The target is a TlpA family protein disulfide reductase from Gammaproteobacteria. The site considered here is a patch of loops and neighbouring helices.

Target sequence: MKKITQWLGVAVLTVSSTLTMAADTLNLDAYKGKVVYVDFWASWCGPCRESFPWMKKIQQQYGKDGLVVIAVNVDQEKKLADDFLTEFKPEFKVLFDKEGKLADDFKVSSMPSSYVIDREGKPRFKHKGFHGNKQAQYESELLSLLNEK

The binder is a nanobody, which starts as: QVQLQESGGGLVQPGGSLRLSCAASGFTFDYYGMSWVRQAPEKGLEWVSTIGPGGGSTYYKDSVKGRFTVSRDNAKNTLYLQMNSLKPEDAAQYYCARGGPPGPRFKRSFLDLRGQGTQVTVSS

Predicted structure:
Amino acid sequence: MKKITQWLGVAVLTVSSTLTMAADTLNLDAYKGKVVYVDFWASWCGPCRESFPWMKKIQQQYGKDGLVVIAVNVDQEKKLADDFLTEFKPEFKVLFDKEGKLADDFKVSSMPSSYVIDREGKPRFKHKGFHGNKQAQYESELLSLLNEK
Amino acid sequence: QVQLQESGGGLVQPGGSLRLSCAASGFTFDYYGMSWVRQAPEKGLEWVSTIGPGGGSTYYKDSVKGRFTVSRDNAKNTLYLQMNSLKPEDAAQYYCARGGPPGPRFKRSFLDLRGQGTQVTVSS
Repeated sequence: MKKITQWLGVAVLTVSSTLTMAADTLNLDAYKGKVVYVDFWASWCGPCRESFPWMKKIQQQYGKDGLVVIAVNVDQEKKLADDFLTEFKPEFKVLFDKEGKLADDFKVSSMPSSYVIDREGKPRFKHKGFHGNKQAQYESELLSLLNEK
Repeated sequence: QVQLQESGGGLVQPGGSLRLSCAASGFTFDYYGMSWVRQAPEKGLEWVSTIGPGGGSTYYKDSVKGRFTVSRDNAKNTLYLQMNSLKPEDAAQYYCARGGPPGPRFKRSFLDLRGQGTQVTVSS
């Protein structure tokens, strides 16, 4: 899913953040060469409370190997997301999808949903939900993509 | 299978109170946030309130804040909505749902509605 690489000139996005409550964007071209784990989450999502510690762990463990974890929030009220983040203190990137555009683009139908994107920007794996007994499978998928050139 | 069964609706005068209940089965109840939504005749589905899995976090549509209280009893797999100071505009079919409030539009709702709902009628 490659979107809006050219308009995402980082300087323009930075200026917009200081002037308005503009929605965050995701430019996958900026992550070419990286394996990107995109996770859609909400403060009311029970399984998200289990996935966040795991995502923090894999970001710490595989970041130097080229893994980037990006958590995309879909809460209607940003403060509720902020309260969740204060509890879990993620050490990975968080985006706020206030207008629902990212969730629409990814065709998110359940919560959480995650997408693993290879170093060429191609979606390779999709997960509906987060299942603790599948963590080894999730990690094996990441490793296989991280080992690709 | 997820099953949700609402009850407690009825006819009430403006200013009155009702308490709705929702019995849940077929899933691990305390794993999920739960919501109340409502639908008036010829209108779309409207989110009313959400409560987090543990019951400590509650969220309300602005027009019901201070009048409605959402709660849950995880030992009984039951969701509640206490509705006080009811107004004619609160009249609707009320549904409980698994999940949280939608984004900017109901089309992006992450709610799993499985019950038949319970009717709340407010008449002068």

Numbering is sequential along each chain and follows no antibody scheme. The target's site includes loop residues W44, V74 to Q76, D97 to G100 and K107 to M111, with helical residues G46, P47, E50, L80, A103 and D104. All structures and effects on binding come from computer modelling, not from measurement.

## Round 1: F106G

The starting design has no reliable bound pose, so its CDR3 residue F106 has no assignable contacts. What does F106G do?

Prediction: The change is predicted to strengthen binding greatly, and it is kept. G106 makes no lasting contact with the target, so contacts do not explain the gain. Glycine may remove an obstructing ring or let the loop bend more easily.

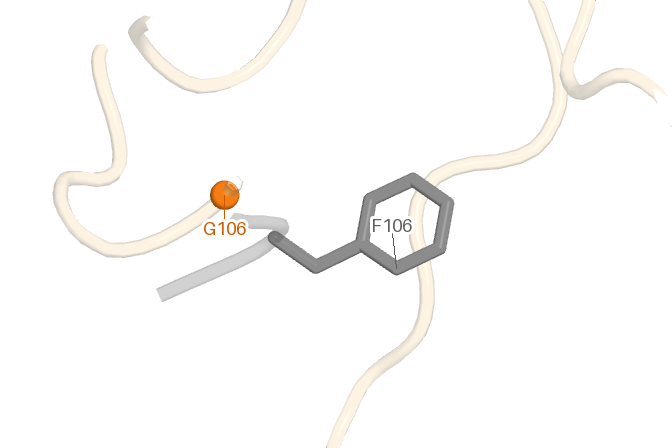
F106G, with the old side chain gray and the new residue orange; target residues, otherwise blue, are too distant to be drawn. These views use one predicted model apiece and draw its polar contacts as dashes; the discussion ignores those that don't recur across predictions.

## Round 2: G52N and R105S

Binder G52 in CDR2 has no steady partner, while R105 in CDR3 rests against target E99. How do G52N and R105S fare together?

Prediction: Predicted binding is improved, and both changes carry forward. N52 lies against target W44. S105 forms a backbone-to-backbone hydrogen bond with target E99, touches G100 and hydrogen-bonds to D104. Binder K107 and R108 gain contact with target D104, and R108 also with A103. Binder R108 loses its hydrogen bond to target V108, and binder F110 leaves target A103. Better cover of W44 or a closer CDR3 fit could be responsible, as neither change is tested alone.

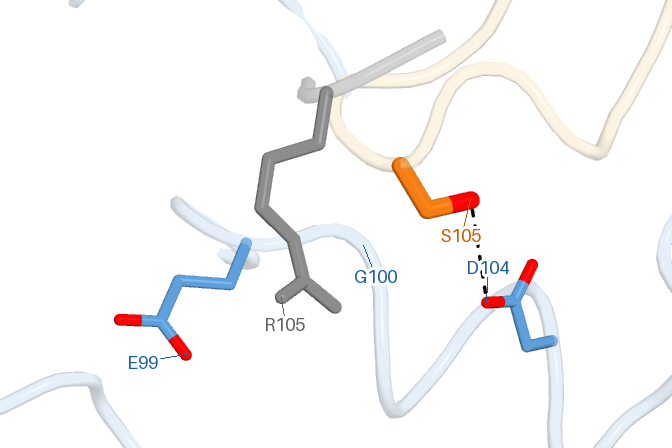
R105S beside target E99, G100 and D104.

## Round 3: T50R

Binder T50, in CDR2, only grazes target W44. What follows from T50R?

Prediction: The variant is predicted to bind far worse and is dropped. No dependable pose emerges, possibly because a long, charged side chain cannot fit beside the tryptophan.

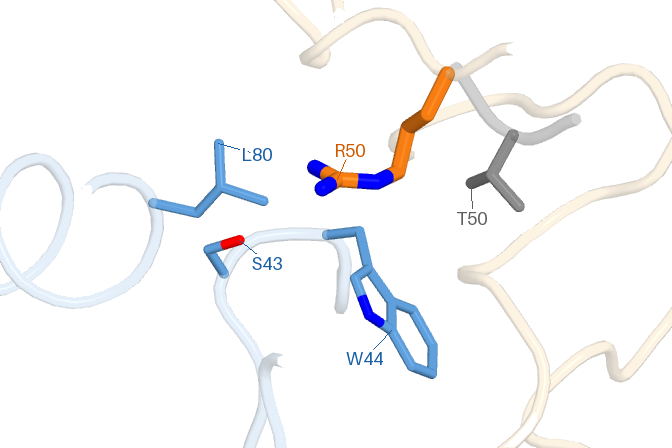
T50R with target S43, W44 and L80.

## Round 4: Y31N and F110Y

In CDR1, Y31 lies against target G46, P47 and E50, hydrogen-bonding to E50. In CDR3, F110 sits among target W44, V74, V108 and M111. What is the effect of Y31N with F110Y?

Prediction: The pair is expected to reduce affinity and is not kept. N31 only skims the tyrosine's former partners. Y110 retains the phenylalanine's contacts and adds target S110, while binder R108 loses touch with target V108. This round alone cannot divide the cost between the changes.

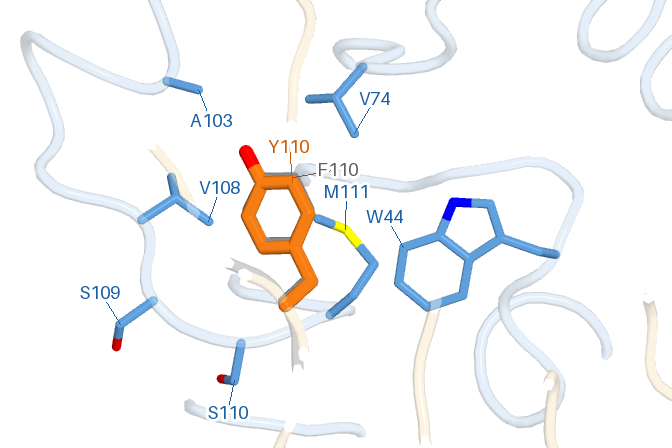
F110Y among target W44, V74, V108, S110 and M111.

## Round 5: P53R and K107R

Binder P53 in CDR2 rests on target W44, and binder K107 in CDR3 touches target D104. How does the design respond to P53R and K107R?

Prediction: Predicted binding is greatly reduced, so both are discarded. R53 meets target G46 and forms a salt bridge with E50, and R107 forms one with target D104. However, position 53 leaves W44, and binder R108 leaves target V108. Exposed salt bridges may repay little of the lost packing, though neither change can be blamed individually.

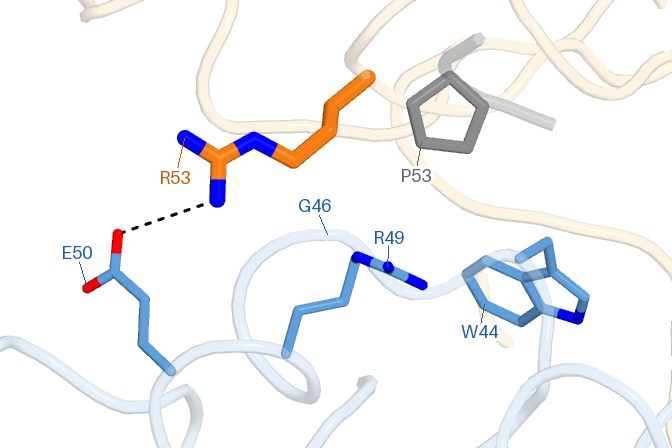
P53R near target W44, G46, R49 and E50.

## Round 6: G100R

The binder's G100, in CDR3, brushes target W44. What happens with G100R?

Prediction: The change is predicted to weaken binding severely and is set aside. The variant has no trustworthy pose. The loop probably needs glycine's small size or backbone freedom here.

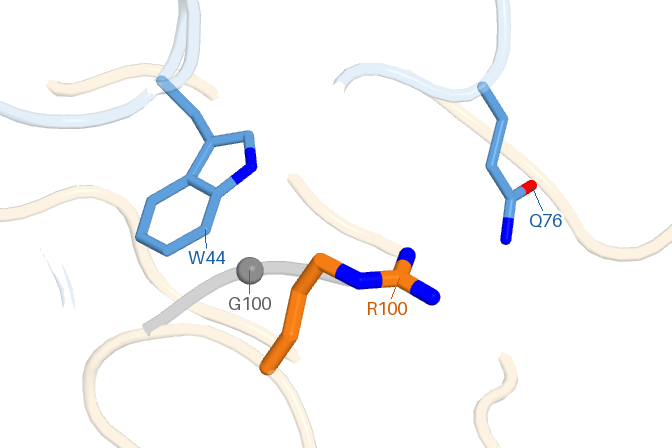
G100R laid onto the earlier design's pose, with target W44 and Q76.

## Round 7: S57T and F110I

Binder S57 in CDR2 just reaches target L80, and binder F110 contacts target W44, V74, V108 and M111. What do S57T and F110I bring?

Prediction: This variant is predicted to bind much worse than the best design so far, which stays in place. T57 settles against target L80. I110 contacts target V108 through M111 but misses W44 and V74. Binder G33 gains a backbone hydrogen bond with W44, while binder Y59 loses its bond to target S43 and binder P104 leaves target V74 and E99. Isoleucine may be too short to span the hydrophobic patch, but S57T could also contribute.

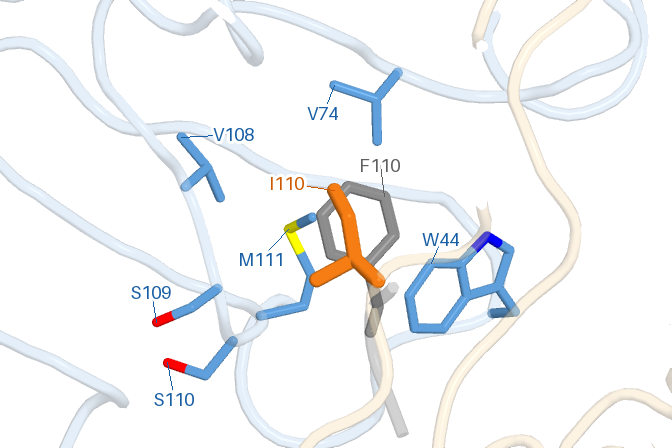
F110I with target W44, V74 and V108 through M111.

## Round 8: Y31N

Binder Y31 covers target G46, P47 and E50 and hydrogen-bonds to the glutamate. What does Y31N do alone?

Prediction: It is expected to reduce affinity, so tyrosine stays. N31 hardly reaches target G46 and E50, and the hydrogen bond is gone. In this design, at least, the tyrosine's hold on the helix appears useful.

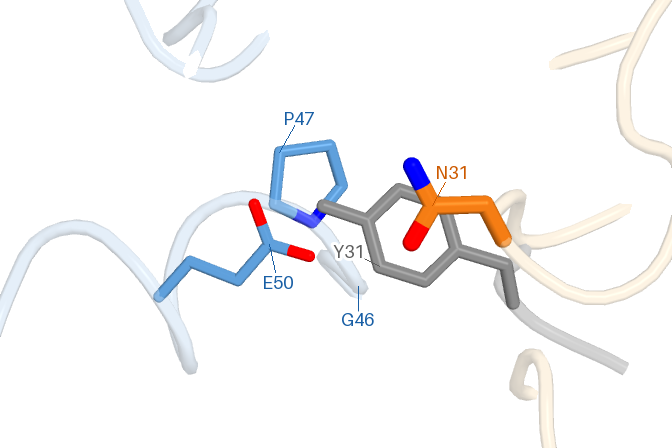
Y31N facing target G46, P47 and E50.

## Round 9: R108K

Binder R108 in CDR3 lies along target A103, D104, K107 and V108, forming a salt bridge with D104. How does R108K compare?

Prediction: Predicted binding is sharply reduced, and arginine is retained. K108 makes only a hydrogen bond to the backbone of target V108. The pose shifts, parting binder Y59 from target S43 and binder P104 from target E99 and G100. Positive charge alone seems insufficient: arginine's broad, flat tip may be what lets it pack and pair with D104 at once.

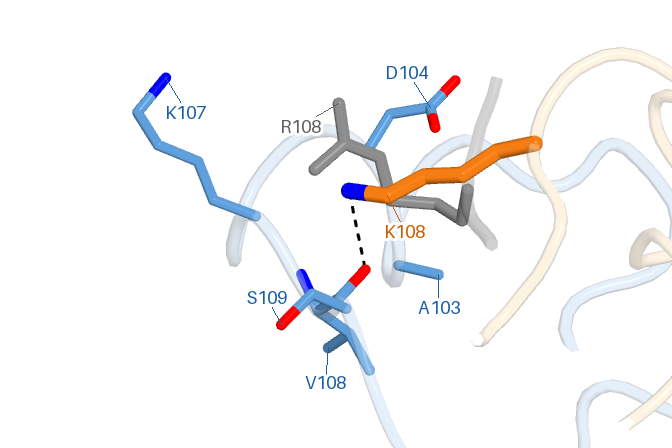
R108K beside target A103, D104, K107 and V108.

## Round 10: F110Y

The ring of binder F110 nestles against target W44, V74, V108 and M111. What comes of adding a hydroxyl through F110Y alone?

Prediction: Predicted binding is essentially unchanged, and the change is not adopted. Y110 keeps those partners and adds target S110, while binder R108 loses target V108. Either aromatic ring seems to serve. Together with round 8, this points to Y31N as the cost in round 4.

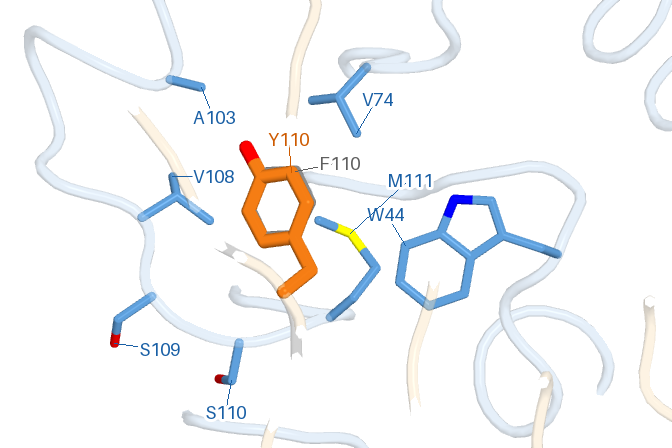
F110Y surrounded by target W44, V74, V108, S110 and M111.

## Round 11: G99L

Binder G99 in CDR3 makes faint contact with target W44. Where does G99L lead?

Prediction: It is expected to reduce affinity greatly and is rejected. The model cannot place the variant with confidence. Leucine often suits a tryptophan neighbour, but here it may crowd W44 or distort the loop.

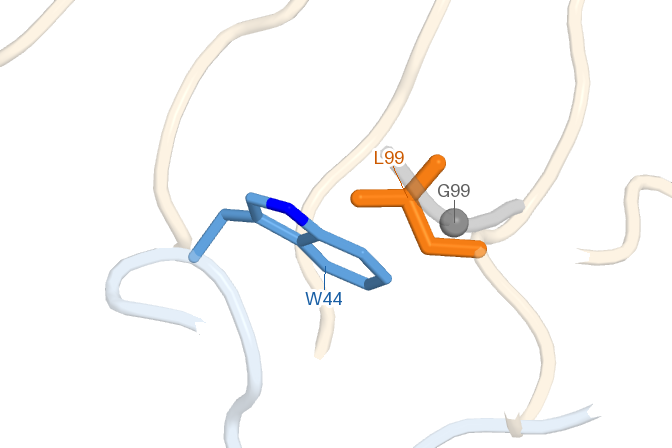
G99L superimposed on the earlier design's pose, next to target W44.

## Round 12: Y31R and P101G

Binder Y31 contacts target G46, P47 and E50, and P101 in CDR3 presses on target W44. What results from Y31R with P101G?

Prediction: The pair is predicted to weaken binding greatly and is not carried forward. No reliable pose remains to explain why. Losing proline could both uncover W44 and loosen CDR3, but the arginine's share is unknown.

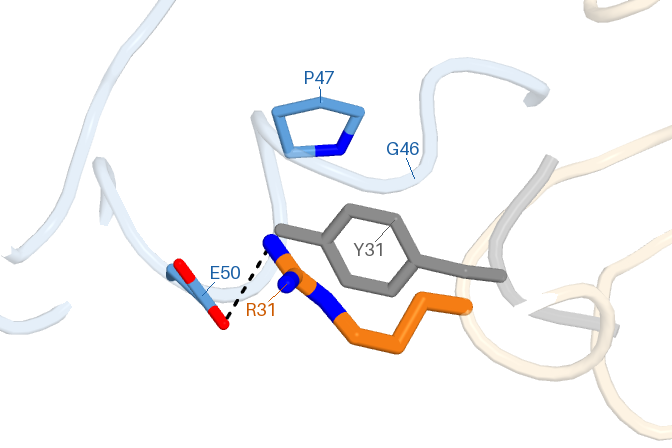
Y31R with target G46, P47 and E50.

## Round 13: P102M

The backbone of binder P102, in CDR3, hydrogen-bonds to target Q76. How does P102M fare?

Prediction: The variant is predicted to bind worse, and proline stays. M102 trades that bond for contact with target V74 and A103. Binder G33 and P101 gain backbone hydrogen bonds to target W44, and binder W47 meets target Q76, but binder P104 leaves target V74, K98 and G100. Methionine may displace P104 from a more valuable seat.

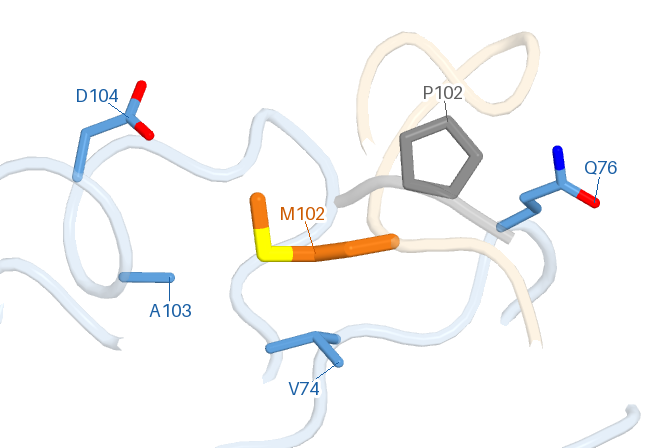
P102M near target V74, Q76, A103 and D104.

## Round 14: G33A

Binder G33 in CDR1 lightly touches target W44. What is the effect of G33A?

Prediction: The change is expected to enhance affinity, and it joins the best design so far. A33 now sits against W44. Binder Y59 loses its hydrogen bond to target S43, and binder S105 loses its contacts with target G100 and D104. The methyl group probably fills a small gap beside the tryptophan, outweighing those losses.

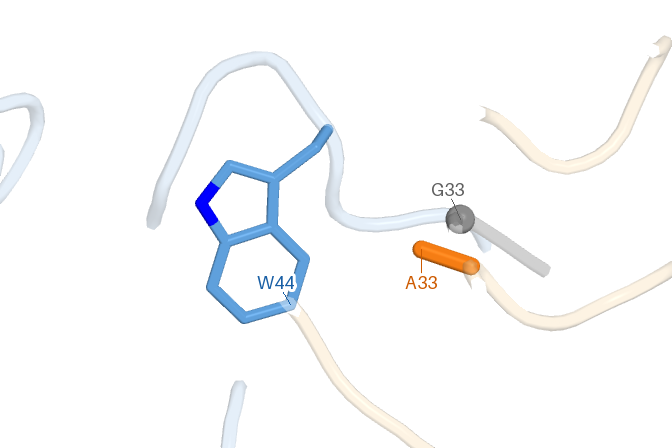
G33A next to target W44.

## Round 15: P104E

Binder P104 in CDR3 is tucked against target V74, K98, E99 and G100. What does P104E do?

Prediction: Predicted binding is greatly reduced, so the change is dropped. E104 touches only target Q76 and K98, and binder P102 loses its bond to Q76. Binder S105 gains contact with target E99, and binder R108 with target A103 and D104. A flexible, charged side chain probably fits this partly acidic spot less well than a compact ring.

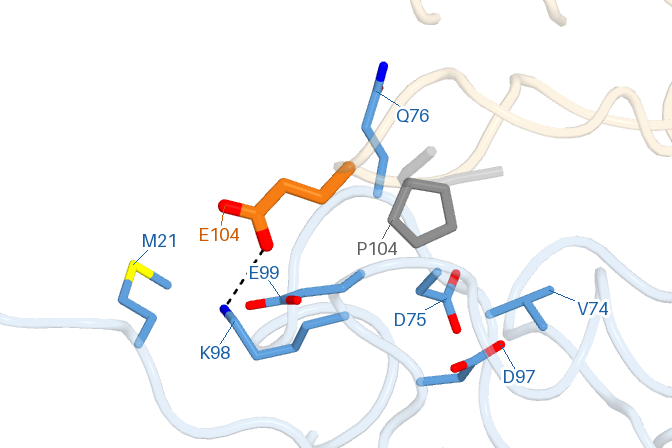
P104E among target V74, D75, Q76, D97, K98 and E99.

## Round 16: Y31M

With A33 in place, binder Y31 rests on target P47 and E50 and hydrogen-bonds to E50. How does Y31M compare?

Prediction: The variant is predicted to bind about equally well, and tyrosine is retained. M31 touches only target E50, without a hydrogen bond, suggesting that the bond and the P47 contact add little in this design.

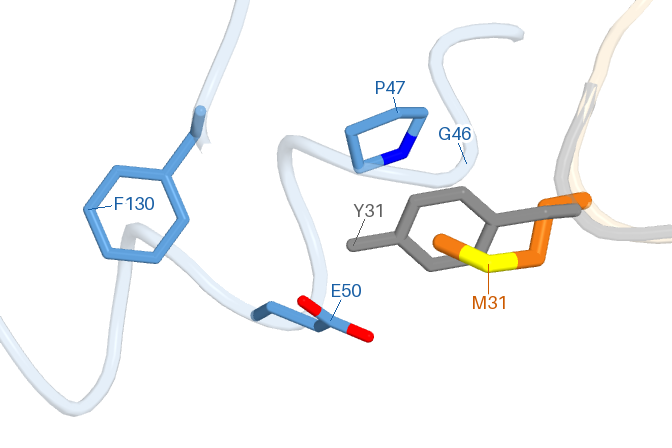
Y31M with target G46, P47, E50 and F130.

## Round 17: Y31N

Binder Y31 still contacts target P47 and E50. What does Y31N do now that the binder carries A33?

Prediction: Predicted binding is about unchanged, and the best design so far stands. N31 merely grazes target G46, P47 and E50, while binder S105 regains its contact with target G100 and its hydrogen bond to D104. The same change carries a cost in round 8, so A33 may make the interface less dependent on tyrosine.

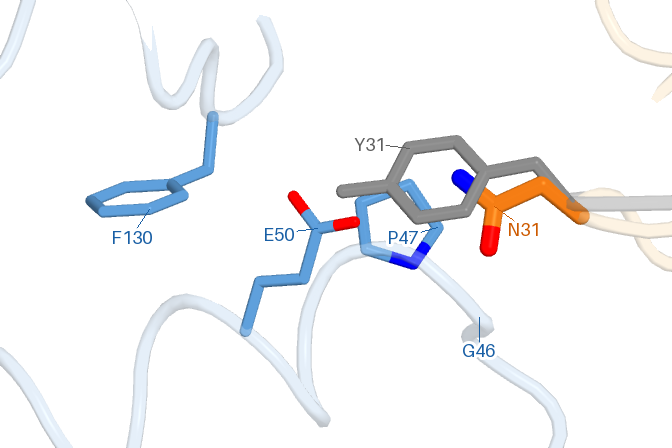
Y31N beside target G46, P47, E50 and F130.

## Round 18: G100R

Binder G100 remains in slight contact with target W44. What does G100R do alongside A33?

Prediction: As in round 6, it is predicted to weaken binding severely, leaves no credible pose and is discarded. A33 apparently does not relieve the demand for space or flexibility here.

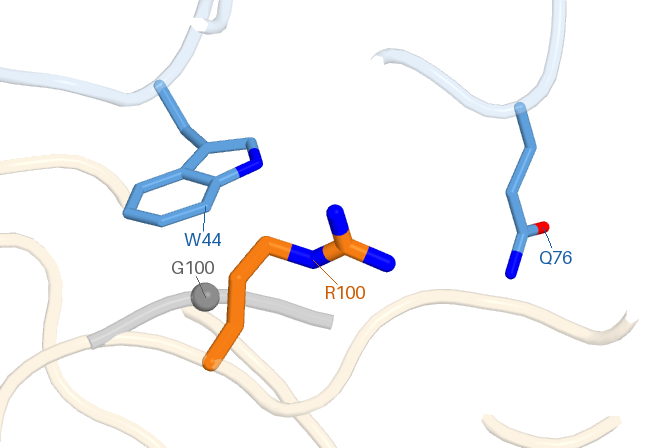
G100R overlaid on the earlier design's pose, with target W44 and Q76.

## What this target wants

The best design overall comes from round 14. It carries G33A, G52N, R105S and F106G, has a confidently modelled interface and is predicted to bind far better than the start.

Final sequence: QVQLQESGGGLVQPGGSLRLSCAASGFTFDYYAMSWVRQAPEKGLEWVSTINPGGGSTYYKDSVKGRFTVSRDNAKNTLYLQMNSLKPEDAAQYYCARGGPPGPSGKRSFLDLRGQGTQVTVSS

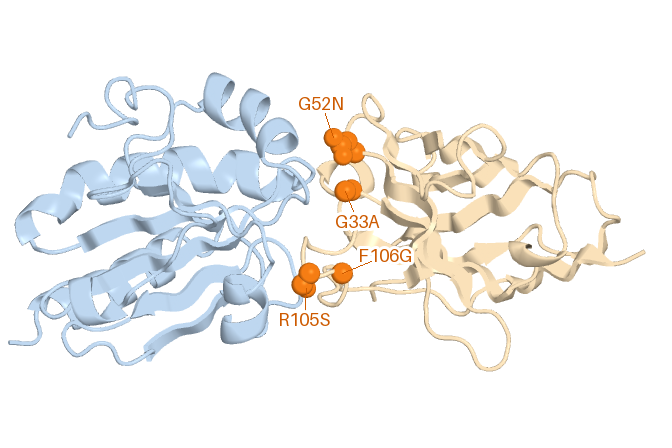
The whole final complex, with the target pale blue, the binder pale orange and side chains that differ from the start as orange spheres.

The predictions favor a close fit around target W44, supplied by binder A33, N52, P101 and F110. Position 33 benefits from a methyl group. Position 110 suits an aromatic ring, phenylalanine or tyrosine, that also reaches target V74, V108 and M111.

Along CDR3, they favor P102, whose backbone bonds to target Q76, and P104, seated against target V74 and K98 to G100. They also prefer glycine at 106 and arginine at 108, which pairs with target D104. Binder N52 and S105 are supported only as a pair. Binder Y32, Y59 and D112 touch target P47, L80 and S110 respectively, but are untested. Position 31 accepts tyrosine, methionine or asparagine once A33 is present.

In the binder, the predictions disfavor bulky residues at 50, 99 and 100, methionine at 102, glutamate at 104 and lysine at 108. They favor preserving the packing around target W44 and V74 over adding salt bridges or other contacts at its expense.